Mutating an antibody Fv against a DUF3572 protein

The target is a DUF3572 domain-containing protein from Paracoccaceae, possibly just one domain of it. The binder is an antibody Fv of 221 residues. All structures and binding effects described here come from computation, and none from measurement.

Target sequence: MAAAGRNSPTDFAEALALKALEFLSRRGDLLNVFLGSTGMSADDLRARLSDPEVLAAAMDFLMLDDRWVVDFATEAGINPEKILAVRRQLPGGDLPHWT

Starting design: VH: QVQLQQSDAELVKPGASVKISCKASGYLFTIYDMHWAKQKPEQGLEWIGYINPATGSTKYNEKFKGKATLTADKSSSTAYMQLNSLTSEDSAVYFCKRSPRDHWGQGTTLTVSS VL: DIQMTQSPASLSVSVGETVTITCRASENINDRLAWYQQKQGKSPQLLVYAASSRADGVPSRFSGSGSGTQYSLKINSLQSEDFGSYYCQHGNSYPVTFGGGTRLEIK

Residues are numbered sequentially along each chain, rather than by an antibody numbering scheme.

The starting design sits across two neighboring parts of the target. Heavy-chain CDR loops lie against a largely helical surface that includes target Met63, Leu64, Asp66, Val69, Val70, Pro80, Glu81 and Arg88. The target's C-terminal tail, from Leu95 to Thr99, reaches between the two antibody chains, where CDR and framework residues surround its Trp98.

Each variant is made from the working design, meaning the best so far, and compared with it. A mutation is carried forward only where stated.

1. Q: Light-chain Arg32, in CDR-L1, rests against target Leu95. In which direction does Arg32Met push predicted binding? A: Sharply downward. The variant has no reliable modelled pose. Methionine is long and flexible like arginine and should suit a leucine neighbor, so the loss suggests that arginine's charged, hydrogen-bonding tip matters.

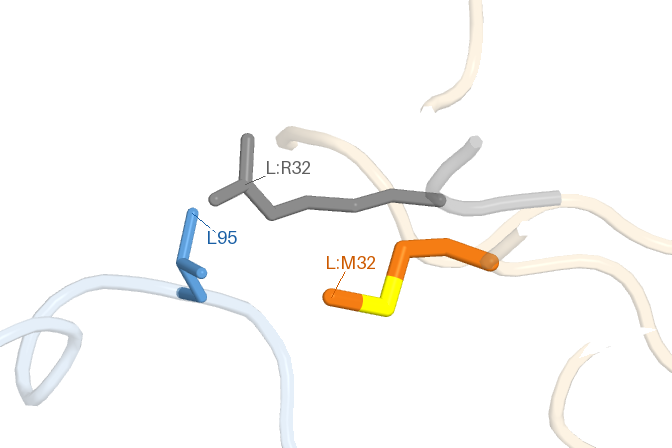
Light-chain Arg32Met near target Leu95, with the old side chain gray, the new one orange and target residues blue. Throughout, dashed lines are the polar contacts of just the one model drawn; the text follows the consensus of the predictions, so the two can differ.

2. Q: Heavy-chain Leu28, in CDR-H1, makes a hydrophobic contact with target Val70. Is the Leu28Phe variant expected to bind less or more avidly than the working design? A: Less avidly. Its placement on the target becomes uncertain. Both side chains are nonpolar, so the problem may be shape, with a broad, rigid ring fitting poorly where leucine sits.

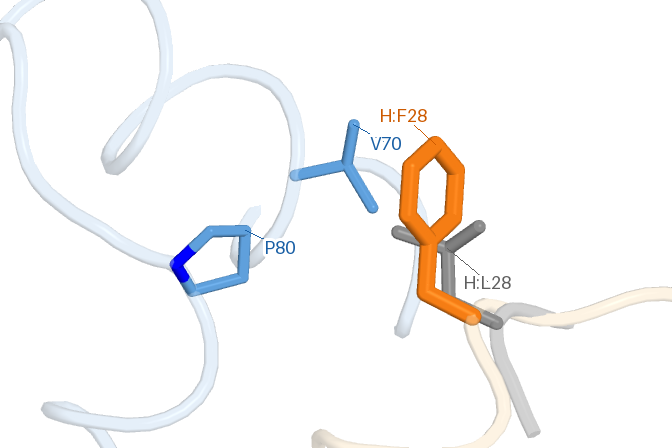
Heavy-chain Leu28Phe with target Val70 and Pro80.

3. Q: Heavy-chain Arg101, in CDR-H3, lies against target Leu64 and hydrogen-bonds to its backbone. What is the predicted verdict on Arg101His: tighter, looser or the same? A: About the same. Histidine keeps both interactions and adds a hydrogen bond to the backbone of target Met63, while heavy-chain Tyr27 loses contact with target Asp66. A side chain that can bond to the backbone seems sufficient here, even without a full positive charge.

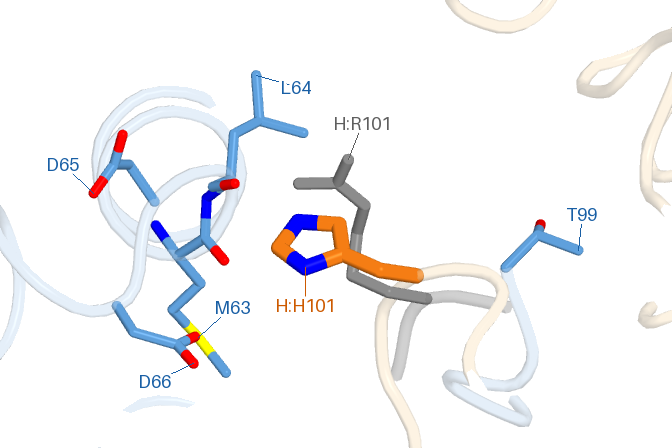
Heavy-chain Arg101His with target Met63, Leu64 and nearby residues.

4. Q: Light-chain Ser93, in CDR-L3, only grazes target Pro96. Is predicted binding lost with Ser93Met? A: No, it is preserved. Methionine makes equally little contact with the proline. The position appears to lie at the rim of the interface, where extra hydrophobic length finds little to cover.

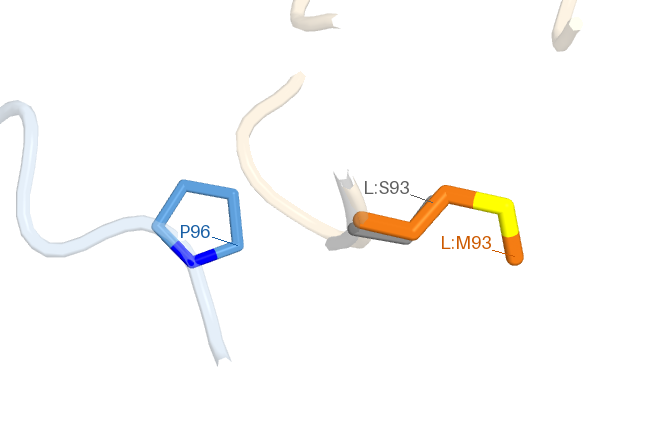
Light-chain Ser93Met near target Pro96, with the old binder laid onto the new pose.

5. Q: Heavy-chain Ser99, in CDR-H3, hydrogen-bonds to the backbone of target His97. Is the Ser99Asp variant worth synthesizing if the goal is tighter binding? A: No, it is predicted to bind worse. No dependable arrangement of the complex emerges. Serine's hydroxyl can donate a hydrogen bond, whereas aspartate's carboxylate only accepts them, and its charge may be unwelcome so close to the target's backbone.

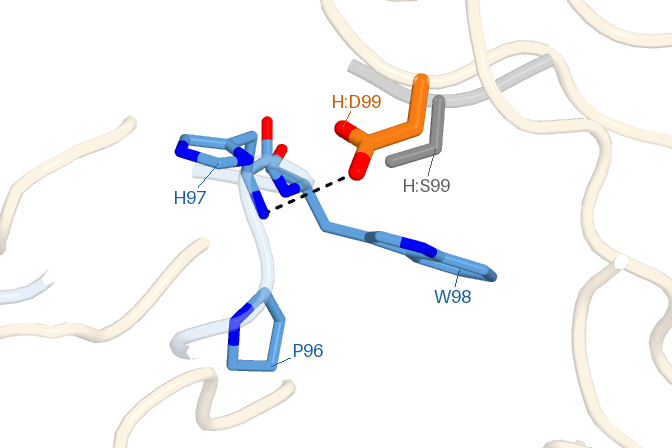
Heavy-chain Ser99Asp with target Pro96, His97 and Trp98.

6. Q: Heavy-chain His35, in CDR-H1, is one of the residues enclosing target Trp98. Is the His35Ser variant predicted to bind worse than the working design? A: No, they are comparable. Serine has no consistent contact with the target, while heavy-chain Asp33 gains one with target Leu84. The tryptophan's many other neighbors probably make this wall of its pocket dispensable.

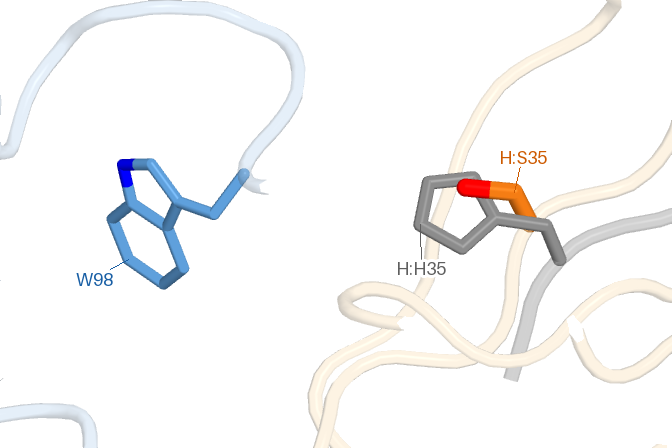
Heavy-chain His35Ser beside target Trp98.

7. Q: Heavy-chain Lys97, at the base of CDR-H3, lies along target Trp98 and hydrogen-bonds to its backbone. Which way does Lys97Asn move predicted binding? A: Far downward. The Fv no longer takes a well-defined position on the target. Asparagine can form hydrogen bonds, but it is short and neutral, so it probably cannot replace lysine's reach and charged tip.

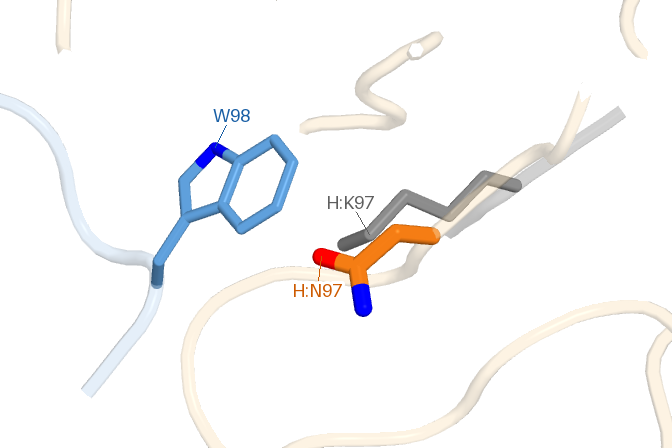
Heavy-chain Lys97Asn beside target Trp98.

8. Q: The same heavy-chain Lys97, with its side-chain and backbone contacts to target Trp98, now becomes leucine. Should the Lys97Leu variant bind less or more avidly than the working design? A: Much less avidly, by prediction. Again the pose is unresolved. Neither a polar nor a hydrophobic replacement serves, which suggests that the site needs lysine's combination of a long carbon chain and a positive hydrogen-bond donor.

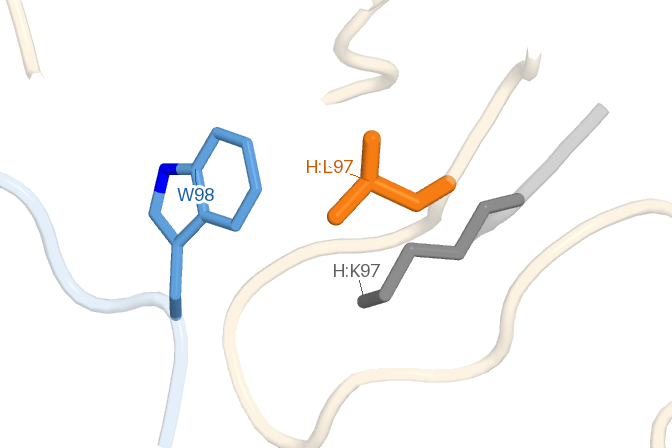
Heavy-chain Lys97Leu beside target Trp98.

9. Q: Heavy-chain Ile31, in CDR-H1, nestles against target Val69 and Pro80. Is predicted binding tighter, looser or the same with Ile31Ser? A: Much looser. The modelled complex is too uncertain to read contacts from. Valine and proline offer a nonpolar patch, and a small, polar serine likely leaves it poorly covered.

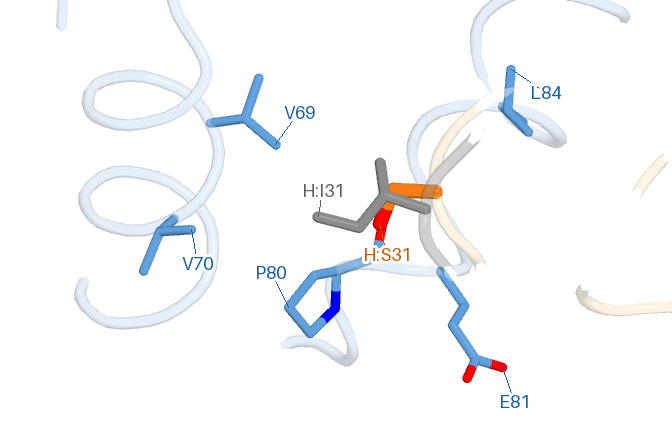
Heavy-chain Ile31Ser with target Val69, Pro80 and surrounding residues.

10. Q: Heavy-chain Ala54, in CDR-H2, touches target Glu81. Does Ala54Glu cost any predicted binding? A: Yes, binding declines. The variant has no trustworthy pose. The mutation puts a larger, negative side chain next to a target glutamate, so charge repulsion, crowding or both are plausible causes.

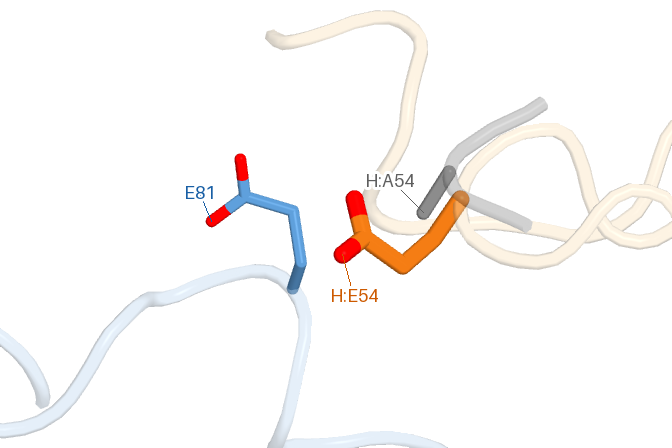
Heavy-chain Ala54Glu beside target Glu81.

11. Q: Light-chain Arg32, the neighbor of target Leu95, is now changed to an aromatic residue. Is the Arg32Tyr variant worth making for tighter binding? A: No, it is expected to bind far worse. As with methionine, the pose cannot be pinned down. Both replacements offer nonpolar surface and both remove the guanidinium group, which points to a need for arginine itself. The leucine contact alone does not explain so large an effect.

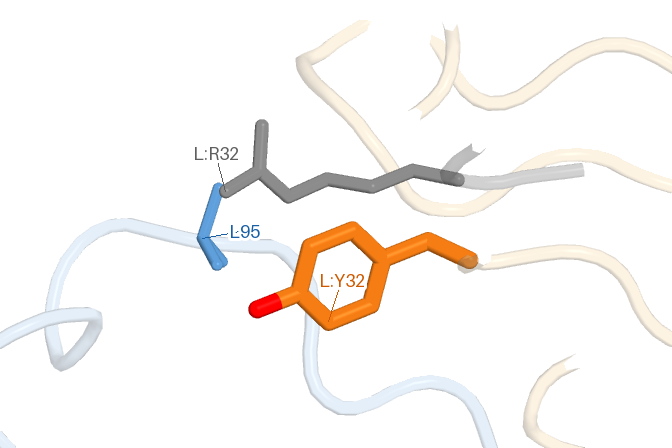
Light-chain Arg32Tyr near target Leu95.

12. Q: Heavy-chain Asp33, in CDR-H1, forms a salt bridge with target Arg88. Is the Asp33Glu variant worse at binding than the working design, as modelled? A: No, it is far better, and Asp33Glu joins the working design. Glutamate keeps the salt bridge and also reaches target Leu84. Nearby, the heavy-chain Leu28 backbone hydrogen-bonds to target Asp66, heavy-chain Ile31 touches that aspartate, and heavy-chain Tyr32 bonds to the target Met63 backbone. Target Asp66 gives up a side-chain hydrogen bond with that tyrosine and a salt bridge with heavy-chain Arg98. One extra methylene may let the whole loop settle more favorably.

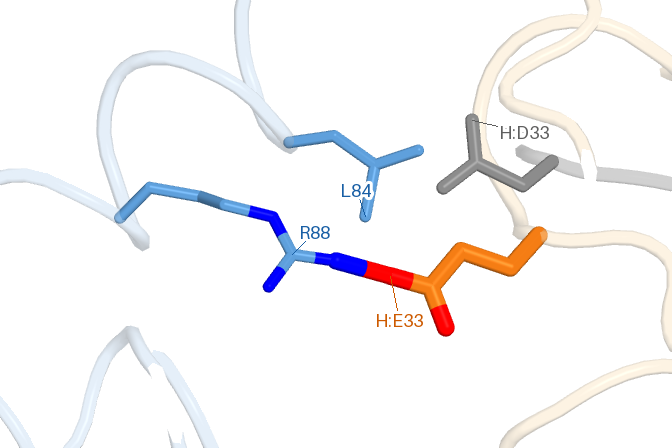
Heavy-chain Asp33Glu with target Leu84 and Arg88.

13. Q: Heavy-chain Tyr27, in CDR-H1, now just brushes target Asp66. In which direction does Tyr27Ile push predicted binding? A: Downward. Isoleucine makes fuller contact with the aspartate, the heavy-chain Arg98 salt bridge returns, and light-chain Tyr94 bonds to the target His97 backbone. However, heavy-chain Ile31 loses its contact with target Asp66, heavy-chain Tyr32 its bond to that residue's backbone, and heavy-chain Tyr50 a hydrogen bond to target Arg88. The tyrosine at 27 may chiefly support the loop's shape.

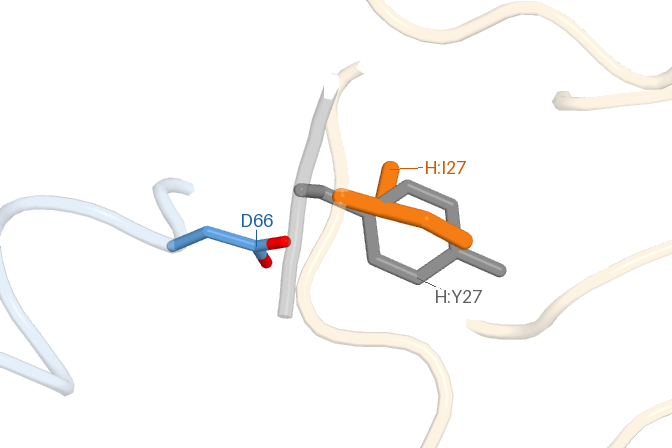
Heavy-chain Tyr27Ile beside target Asp66.

14. Q: Light-chain Gly91, in CDR-L3, makes only glancing contact with target Pro96. Is the Gly91Glu variant predicted to bind less or more avidly than the working design? A: More avidly, and Gly91Glu is carried forward. Glutamate lies against target Trp98 and Thr99, hydrogen-bonding to both backbones and to the threonine side chain. Heavy-chain Arg101 gains a backbone-to-backbone bond with target Thr99, light-chain Tyr49 touches the same threonine, and light-chain Tyr94 meets target Leu95. The new side chain probably fills space that glycine leaves empty beside the tail.

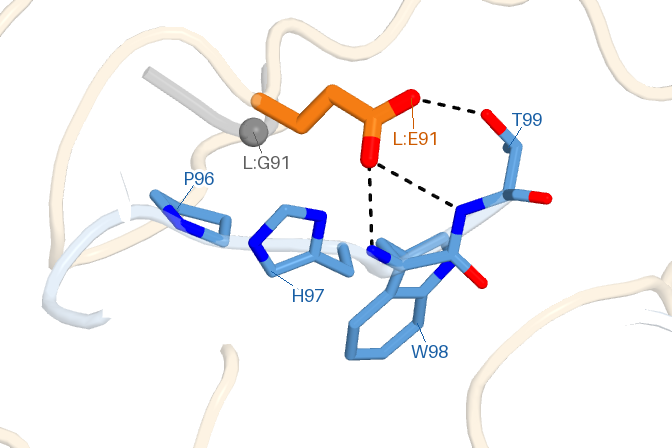
Light-chain Gly91Glu with target Pro96, His97, Trp98 and Thr99.

15. Q: Heavy-chain Ile31 now contacts target Asp66 as well as Val69 and Pro80. What is the computed verdict on Ile31Val: tighter, looser or the same? A: Essentially the same. Valine keeps the two nonpolar contacts but lets go of the aspartate. Heavy-chain Leu28 trades its backbone bond to target Asp66 for contact with target Val70, and heavy-chain Thr30 loses its hydrogen bond to target Glu81. Set beside the serine variant, this suggests that position 31 needs a branched hydrophobic side chain but can spare one carbon.

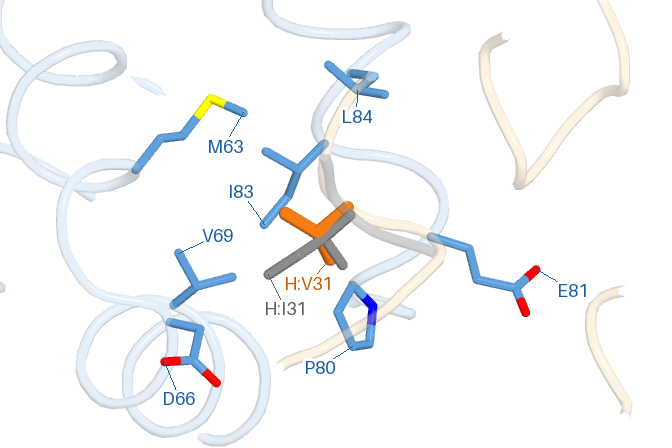
Heavy-chain Ile31Val with target Asp66, Val69, Pro80 and surrounding residues.

16. Q: Light-chain Glu91 both touches and hydrogen-bonds to target Trp98 and Thr99. Is predicted binding lost with Glu91Val? A: No, it holds about level, and glutamate stays. Valine retains only the contact with the tryptophan, and target Thr99 also loses its links to heavy-chain Arg101 and light-chain Leu46. Since all those interactions can go at little apparent cost, the advantage over glycine probably comes mainly from filling space against target Trp98.

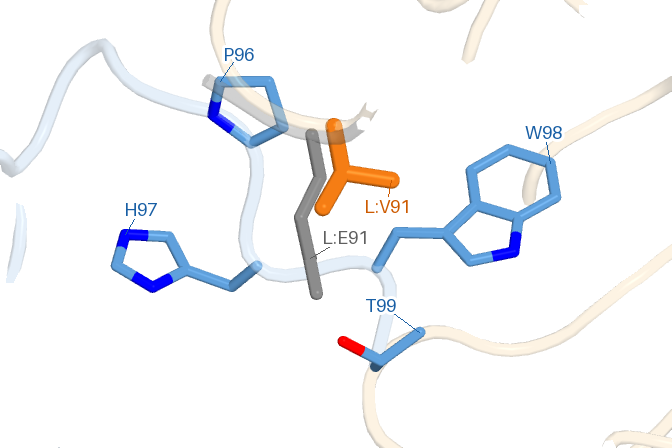
Light-chain Glu91Val with target Trp98, Thr99 and the preceding tail residues.

17. Q: Heavy-chain Thr30, in CDR-H1, rests against target Glu81 and hydrogen-bonds to it. If tighter binding is the aim, does the Thr30Leu variant merit synthesis? A: No, it is predicted to bind more weakly. Leucine still touches the glutamate but cannot bond to it with its side chain, and a salt bridge from heavy-chain framework Lys74 to that glutamate disappears. Heavy-chain Pro100 gains contact with target Leu64. The valine variant at 31 sheds the threonine's bond harmlessly, so the likelier cost is a bulky nonpolar group beside the carboxylate, together with the lost salt bridge.

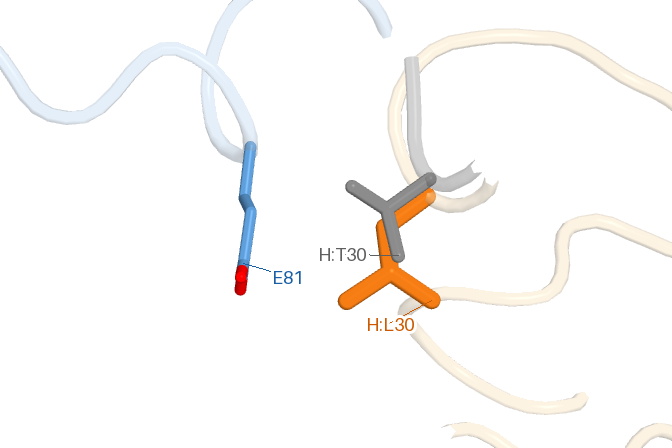
Heavy-chain Thr30Leu beside target Glu81.

18. Q: Heavy-chain Pro100, in CDR-H3, now lies near target Met63, Leu64, His97, Trp98 and Thr99 but hardly engages any of them. Is the Pro100Tyr variant expected to bind worse than the working design? A: No, it is better, and Pro100Tyr is kept. Tyrosine presses against target Asp60, Met63 and His97, hydrogen-bonds to the aspartate, and makes a backbone-to-backbone bond with the histidine. Heavy-chain Glu33 loses its contact with target Leu84. The ring appears to bridge the helical surface and the tail, and replacing proline also frees a backbone NH for hydrogen bonding.

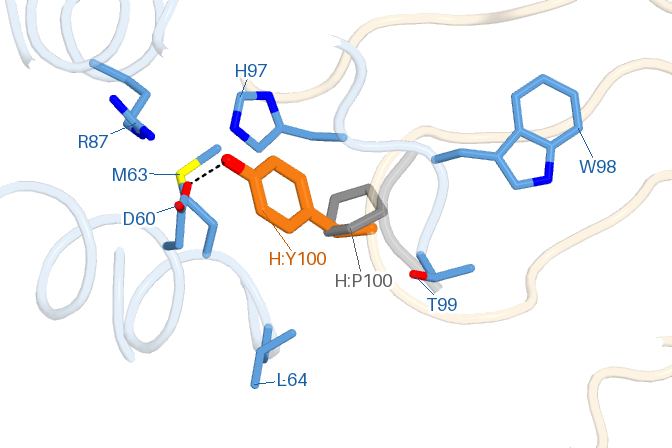
Heavy-chain Pro100Tyr with target Asp60, Met63, His97 and nearby residues.

The best design overall carries heavy-chain Asp33Glu and Pro100Tyr and light-chain Gly91Glu. It is predicted to bind far better than the starting design, and its modelled interface is well defined.

Final design: VH: QVQLQQSDAELVKPGASVKISCKASGYLFTIYEMHWAKQKPEQGLEWIGYINPATGSTKYNEKFKGKATLTADKSSSTAYMQLNSLTSEDSAVYFCKRSYRDHWGQGTTLTVSS VL: DIQMTQSPASLSVSVGETVTITCRASENINDRLAWYQQKQGKSPQLLVYAASSRADGVPSRFSGSGSGTQYSLKINSLQSEDFGSYYCQHENSYPVTFGGGTRLEIK

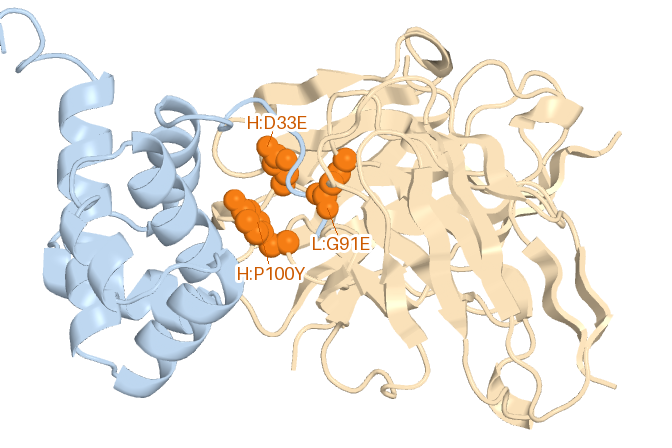
The whole final complex, with the target pale blue, the binder pale orange and the side chains that differ from the start as orange spheres.

What does this target want from a binder? The predictions favor a snug pocket for target Trp98, lined by heavy-chain Trp47, Lys97 and Trp104 and light-chain Tyr36, Gln89, Val96 and Phe98. They favor filling light-chain position 91 with glutamate or valine, and keeping heavy-chain Lys97, heavy-chain Ser99 and light-chain Arg32 along the tail. In the final model, that arginine hydrogen-bonds to the backbone of target Pro96.

On the helical surface, they favor isoleucine or valine at heavy-chain 31 over target Val69 and Pro80, tyrosine at heavy-chain 100 reaching target Asp60, and heavy-chain Thr30 and Lys74 around target Glu81. Glutamate is preferred to aspartate at heavy-chain 33, although it has no steady target contact in the final model, so its benefit may be indirect. Heavy-chain 35 and 101 and light-chain 93 tolerate the substitutions tried.

The predictions disfavor removing the positive side chains at heavy-chain 97 and light-chain 32, adding acids at heavy-chain 54 or 99, and putting a small polar residue at heavy-chain 31. They also count against isoleucine at heavy-chain 27, phenylalanine at 28 and leucine at 30, where hydrophobic character alone seems no substitute for fit.